# Shaping a minibinder for an Ophiocordyceps cyanovirin-N domain

The target was a cyanovirin-N domain-containing protein from the fungus Ophiocordyceps, and the binder was a helical miniprotein of 88 residues.

Target sequence: MRAVKLIITLLSLASASASSTRCCFAMRDAANGRAIQQDSESGLVFVQSSMPDAGRYCLDEKSVLWDAGNNACIIDSAFRFQCLDPTPGFGRWRLRRGANGRTLLTVDGSARFKACPAGEADIAISGALKDDAPGCRALHLVASDLDGTCREYGS

Starting binder: MVENLNDKELLEELEKLQEEVGEYIEEGNDEKALEKIKENDPLLKVLSEKDPEFKKNLNKADTAQDKRQVIVSQYYKLRQKVRKEEKQ

This is the structural model for those sequences.
Amino acid sequence: MRAVKLIITLLSLASASASSTRCCFAMRDAANGRAIQQDSESGLVFVQSSMPDAGRYCLDEKSVLWDAGNNACIIDSAFRFQCLDPTPGFGRWRLRRGANGRTLLTVDGSARFKACPAGEADIAISGALKDDAPGCRALHLVASDLDGTCREYGS
Amino acid sequence: MVENLNDKELLEELEKLQEEVGEYIEEGNDEKALEKIKENDPLLKVLSEKDPEFKKNLNKADTAQDKRQVIVSQYYKLRQKVRKEEKQ
């Protein structure tokens, strides 16, 4: 807590004039609590892969979901969860309080995602409209370690 | 009309549609969102004739939210096509 110096003044300006507009969090598979993983080259996200953990995600006031590299996340033309382009898409991302008090990620009002095999041993995350294939399962994404101005959760 | 629009013009119409539908959904007015989608049946029919996968996905989508996601997905697909044509 730094209450007494220039930092207080700067924090006051940021807090008073701009209000924090980003809510940042870690994303996890609701079924097992594991952090989601992301391939920086394709921008695709996975519940199981050899890729590193994705790190933190942030929502802004325009309902854009940003990854750790400040790429905008979308459900793409093949319904894959992808964060590759810094230009926002048209998905409207939000957080919603679930029945067990967990905070769920939603896009366009839905918390329904899919986890589907993506070749070898990878299990990729897609939107709910992705066609099913053997090995697909329903997926919910939990936001944890929330920081910043986290908008009230709900639909 | 919409049958005569080139791909760039179709892209502009898709962008307008998804924005208007998204605003109604955000307001909690799914009925008006669906009404807006139906008002644009000529556009959606043109796109469905060009892309059977879009037609299939649109028919599977029951809610305003799901229909909008299908429209947005098609926007991204058409945008890629337009960008490729502009490079040639």
């Amino acid at each position: 807590m730094r209450a007494v110096k220039l930092i207080i003044t700067l924090l006051s300006l940021a807090s008073a004039s701009a209000s924090s507009t980003r809510c940042c969090f870690a994303m996890r598979d609701a079924a097992n609590g594991r952090a989601i993983q992301q391939d920086s080259e394709s921008g695709l996200v996975f519940v199981q892969s050899s890729m590193p953990d994705a790190g933190r995600y942030c929502l802004d006031e325009k309902s854009v979901l940003w990854d750790a590299g400040n790429n905008a996340c979308i459900i793409d033309s093949a319904f894959r969860f992808q964060c590759l382009d810094p230009t926002p898409g048209f998905g409207r991302w939000r957080l919603r309080r679930g029945a067990n008090g967990r905070t769920l990620l939603t896009v366009d009002g839905s918390a329904r995602f899919k986890a589907c095999p993506a070749g070898e041993a990878d299990i990729a995350i897609s939107g709910a409209l992705k066609d099913d294939a053997p090995g697909c399962r329903a997926l919910h994404l939990v936001a944890s370690d929330l920081d910043g101005t986290c908008r009230e959760y709900g639909s | 009309m919409v049958e005569n629009l080139n791909d760039k013009e179709l892209l502009e119409e898709l962008e307008k549609l998804q924005e208007e539908v998204g605003e109604y959904i955000e307001e909690g007015n799914d009925e008006k969102a669906l009404e807006k989608i139906k008002e644009n049946d000529p556009l959606l029919k043109v796109l469905s004739e060009k892309d059977p996968e879009f037609k299939k996905n649109l028919n599977k989508a029951d809610t305003a939210q799901d229909k909008r996601q299908v429209i947005v997905s098609q926007y991204y697909k058409l945008r890629q096509k337009v960008r490729k044509e502009e490079k040639q």

The site spanned the target's strands and loops, mixing hydrophobic residues (Ile74, Ile75, Phe79, Phe90, Leu129) with charged ones (Arg92, Arg94, Asp108, Asp131). The binder faced it with helices 1, 3 and 4. All structures and binding changes here were computed, and none was confirmed by measurement.

## Step 1

With Glu26 to Met in helix 1 and Ser73 to Ala in helix 4, the binder's predicted affinity climbed. Met26 lay against the target's Arg92 and Arg94, replacing salt bridges. Ala73 gave up a hydrogen bond to the target's Ser77 backbone but still touched Ser77 and Phe79. Nonpolar contact may suit both spots, though neither mutation was tested alone. Both were carried forward.

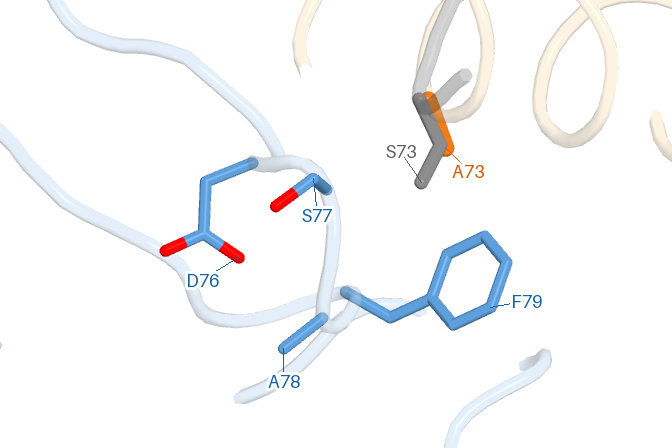
Ser73 to Ala near the target's Ser77 and Phe79, with the old side chain gray, the new one orange and target residues blue. Throughout, dashed lines are the polar contacts of just the one model drawn; some don't hold up in repeat predictions, and the text doesn't count them.

## Step 2

A binder carrying Arg68 to Tyr and Arg79 to Lys, both in helix 4, fell far behind the best design so far in predicted binding. Tyr68 lost a salt bridge to the target's Asp108, but replaced a like-charge encounter with its Arg92 with a hydrogen bond. Neither residue at binder position 79 made steady contact. The contacts did not explain so large a drop.

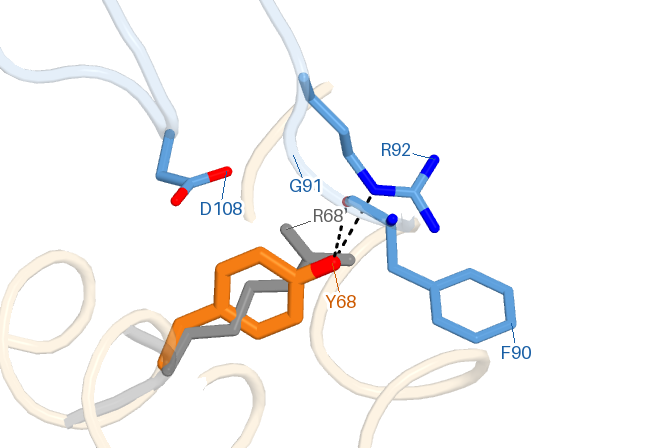
Arg68 to Tyr beside the target's Phe90, Arg92 and Asp108.

## Step 3

Calculations indicated that Met26 to Gln with Asp66 to Arg was roughly neutral for binding. Gln26 only grazed the target's Arg92, and Arg66, in helix 4, lost the salt bridge to its Arg112. New hydrogen bonds from the binder's Gln65 and Gln69 to the target's Asp108 may have compensated. Neither mutation was kept.

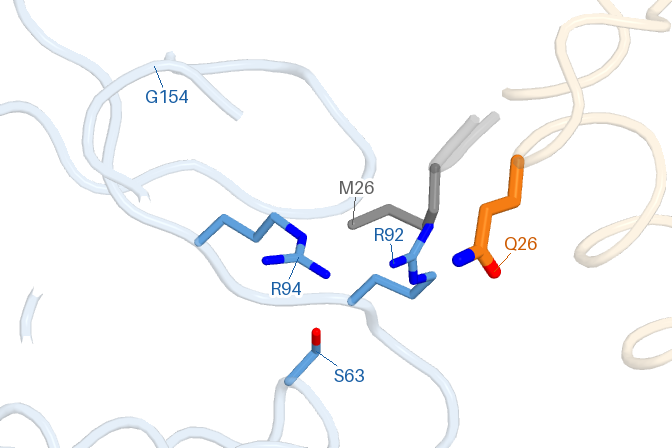
Met26 to Gln near the target's Arg92 and Arg94.

## Step 4

When Gln18 to Ile in helix 1 was paired with Arg68 to Tyr, modelled affinity rose. Ile18 offered the target's Phe90 a more hydrophobic partner. Tyr68 kept arginine's hydrogen bond to the Phe90 backbone, added one to the target's Arg92, and rested against Arg92 and Asp108.

The same tyrosine contacts had appeared in step 2, so the partner mutations probably made the difference: Lys79 may have hurt, Ile18 may have helped, or both. Ile18 and Tyr68 joined the best design so far.

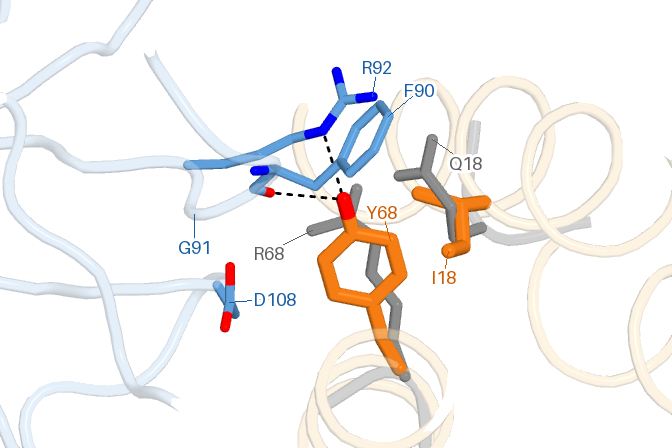
Arg68 to Tyr and Gln18 to Ile around the target's Phe90, Arg92 and Asp108.

## Step 5

The version with Ile18 to Ala and Ala73 to Arg was predicted to bind far less well than the best design so far. Both positions kept their target partners. However, alanine offers Phe90 less surface, and a long, charged arginine may fit poorly against Ser77 and Phe79.

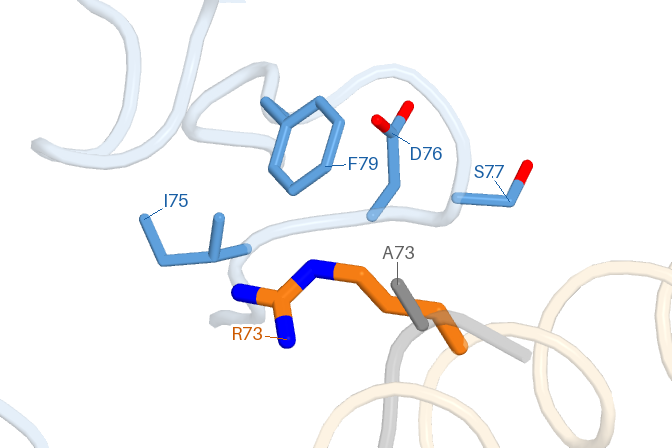
Ala73 to Arg near the target's Ser77 and Phe79.

## Step 6

In the calculations, Asn57 to Ile in helix 3 with Tyr76 to Trp in helix 4 strongly disfavored binding. Ile57 still touched the target's Phe79. Trp76 lost tyrosine's contacts with the target's Ile74 and Asp76 and its hydrogen bond to the Phe90 backbone, suggesting that the larger ring could not sit the same way.

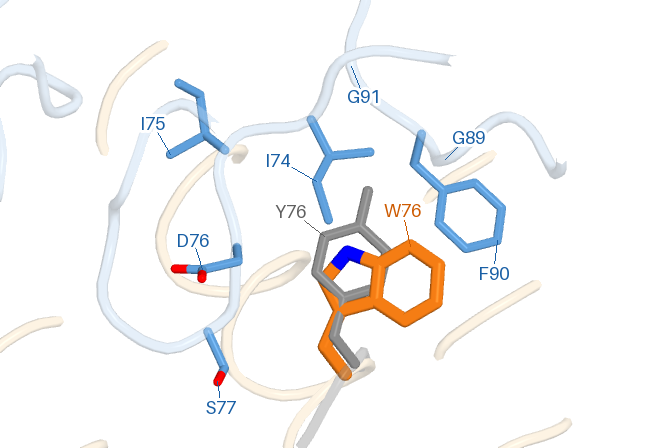
Tyr76 to Trp among the target's Ile74, Asp76, Gly89 and Phe90.

## Step 7

With Met26 to Phe and, in helix 4, Gln69 to His, predicted affinity dropped sharply. Phe26 touched the target's Arg92 but let go of Arg94. His69 kept a hydrogen bond to the target's Asp108, yet left Ile75 and Phe79 for Leu129. Rigid rings may follow these surfaces less well than flexible chains.

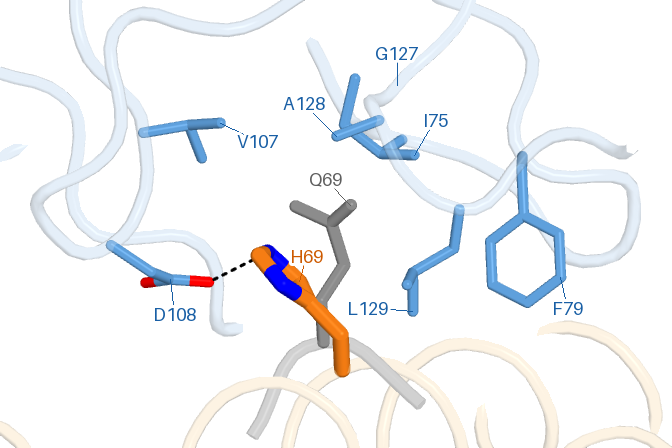
Gln69 to His near the target's Ile75, Phe79, Asp108 and Leu129.

## Step 8

A binder carrying Lys60 to Asn in helix 3 and Tyr68 to Asp trailed the best design so far by a wide computed margin. Asn60 lost the salt bridge to the target's Asp131. Asp68 gave up both tyrosine hydrogen bonds and put a negative charge near the target's Asp108, a likely source of repulsion.

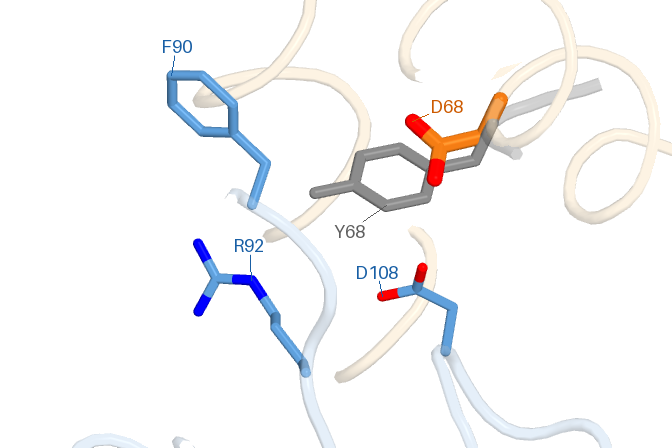
Tyr68 to Asp beside the target's Phe90, Arg92 and Asp108.

## Step 9

Modelling indicated that Tyr68 to Leu with Val70 to Tyr worked heavily against binding. Tyr70, in helix 4, made fuller contact than valine with the target's Phe79 and Leu129. But leucine's side chain cannot hydrogen-bond, and Leu68 merely brushed the target's Asp108, a loss that may have outweighed the added packing.

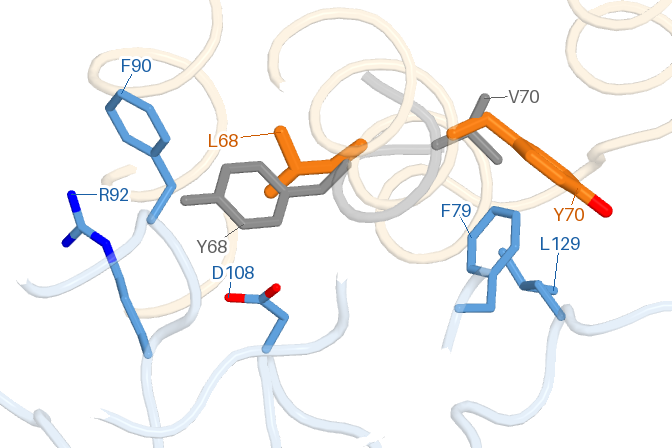
Tyr68 to Leu and Val70 to Tyr near the target's Phe79, Asp108 and Leu129.

## Step 10

After Met26 to Leu and Tyr68 to Phe, expected affinity fell steeply. Leu26 still lay against the target's Arg92 and Arg94, though without the backbone hydrogen bond to Arg94. Phe68 touched only the target's Asp108 and lost both hydrogen bonds. That pointed to tyrosine's hydroxyl, although Leu26 may share the blame.

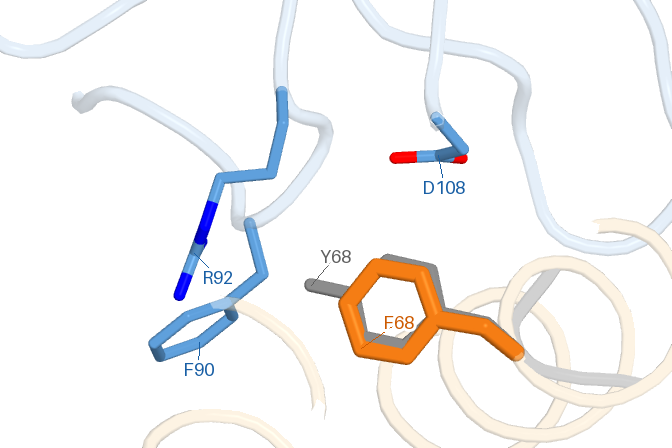
Tyr68 to Phe beside the target's Phe90, Arg92 and Asp108.

## Step 11

The design with Glu23 to Tyr in helix 1 and Lys56 to Gln in helix 3 underperformed the best design so far in predicted binding. Glu23 had only skimmed the target's Arg92, and Tyr23 found no steady partner. Gln56 lost the salt bridge to the target's Asp131, the more obvious cost.

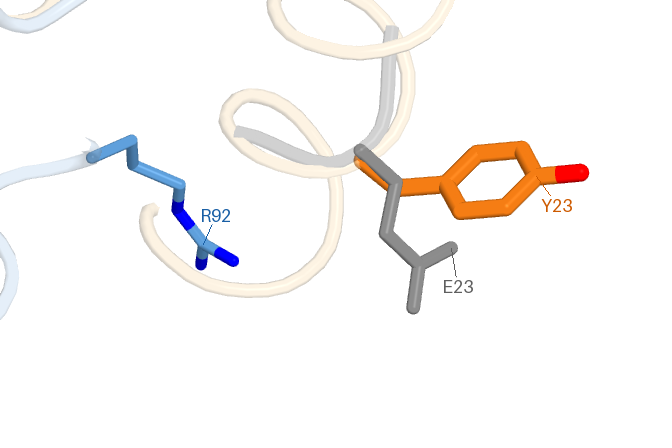
Glu23 to Tyr near the target's Arg92.

## Step 12

Calculations showed Glu19 to Tyr with Gln69 to Asp strongly disfavoring the complex. Tyr19, in helix 1, turned a glancing contact with the target's Phe90 into a firm one. Asp69, however, lost touch with the target's Ile75 and Phe79 and traded a hydrogen bond to Asp108 for probable charge repulsion.

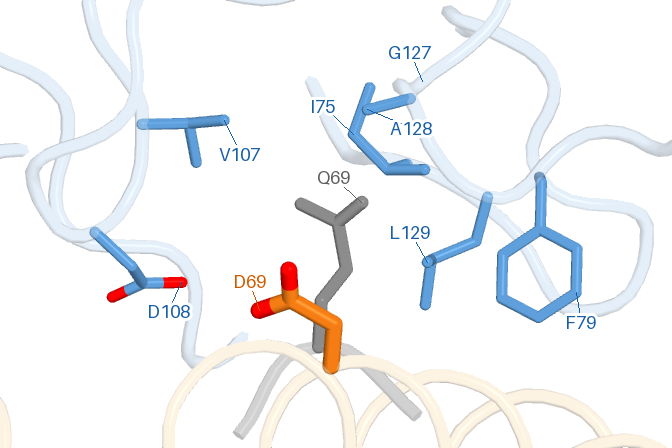
Gln69 to Asp near the target's Ile75, Phe79 and Asp108.

## Step 13

With Ile25 to Asn in helix 1 and Tyr76 to His, modelled affinity plunged. Asn25 lost isoleucine's contact with the target's Asp108. The smaller His76 kept its bond to the target's Phe90 backbone but no longer reached Asp76. The binder's Tyr68 also lost both hydrogen bonds, so the disturbance seemed to spread.

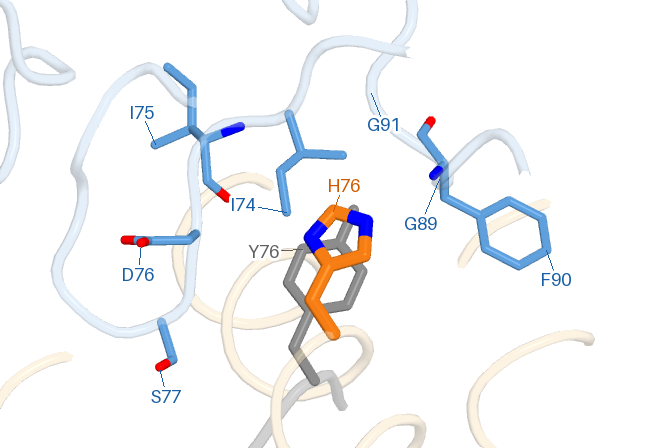
Tyr76 to His among the target's Ile74, Asp76, Gly89 and Phe90.

## Step 14

A binder bearing Gly22 to Ser in helix 1 and Lys77 to Phe in helix 4 was predicted to bind much more weakly than the best design so far. Before and after, these positions only grazed the target's Arg92 and Ser77, respectively. The contacts offered no clear explanation.

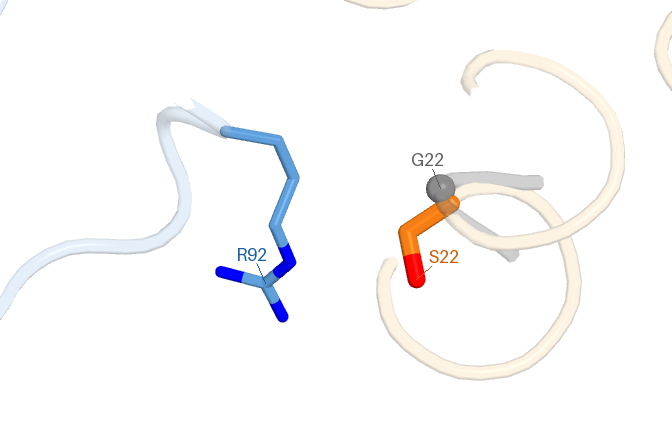
Gly22 to Ser near the target's Arg92.

## Step 15

The calculations indicated that Tyr68 to Leu with Val72 to Ala greatly weakened binding. Leu68 touched the target's Asp108 but again made neither hydrogen bond. Ala72, in helix 4, was apparently too short to reach the target's Phe90, which thus lost two binder partners.

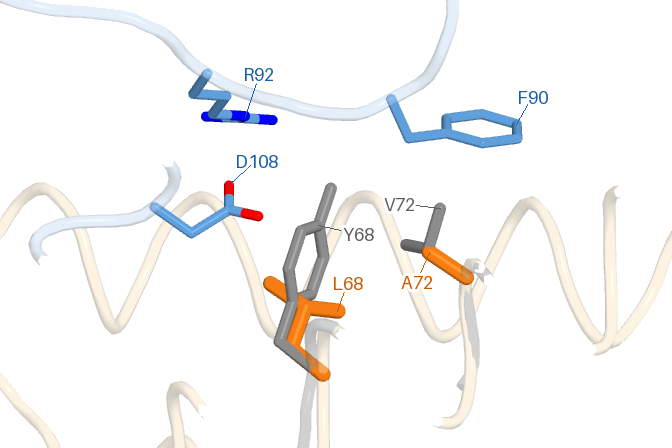
Tyr68 to Leu and Val72 to Ala around the target's Phe90, Arg92 and Asp108.

## Step 16

When Glu15 to Arg in helix 1 was combined with Ala73 to Met, predicted affinity fell a long way. Arg15 largely slipped off the target's Phe90. Met73 still touched the target's Ser77 and Phe79, but the binder's Asn57 and Gln69 lost contact with Phe79, perhaps crowded out by the longer side chain.

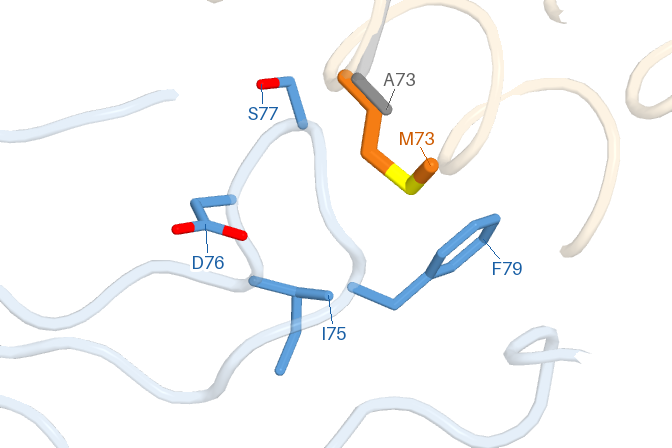
Ala73 to Met near the target's Ser77 and Phe79.

## The final design

The best design overall came from step 4 and carried Gln18 to Ile, Glu26 to Met, Arg68 to Tyr and Ser73 to Ala. It was predicted to bind far better than the starting binder, with a confidently modelled interface.

Final binder: MVENLNDKELLEELEKLIEEVGEYIMEGNDEKALEKIKENDPLLKVLSEKDPEFKKNLNKADTAQDKYQVIVAQYYKLRQKVRKEEKQ

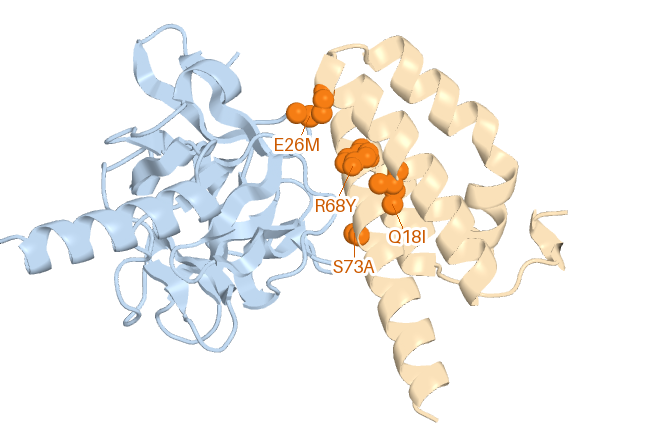
The final complex, with the target pale blue, the binder pale orange and side chains that differ from the start as orange spheres.

## What this target wants

Because mutations came in pairs, each preference is an inference. The predictions favored surrounding the target's Phe90 with the binder's Glu15, Ile18, Val72 and Tyr75, and hydrogen-bonding its backbone through Tyr68 and Tyr76. Position 68 appeared to suit a ring with a hydroxyl, which also reached the target's Arg92, while position 76 suited a ring of tyrosine's size.

Near the target's Phe79, the models favored a small residue at binder position 73 and glutamine at 69, spanning from Ile75 and Phe79 to Asp108. Methionine at 26 suited the target's Arg92 and Arg94, though glutamine was tolerated in one pairing. The binder's Lys56 and Lys60 complemented the target's Asp131.

The predictions argued against aspartate at binder positions 68 or 69 beside the target's Asp108, long side chains at 73, trimming 18 or 72, and replacing either Tyr68 or Tyr76.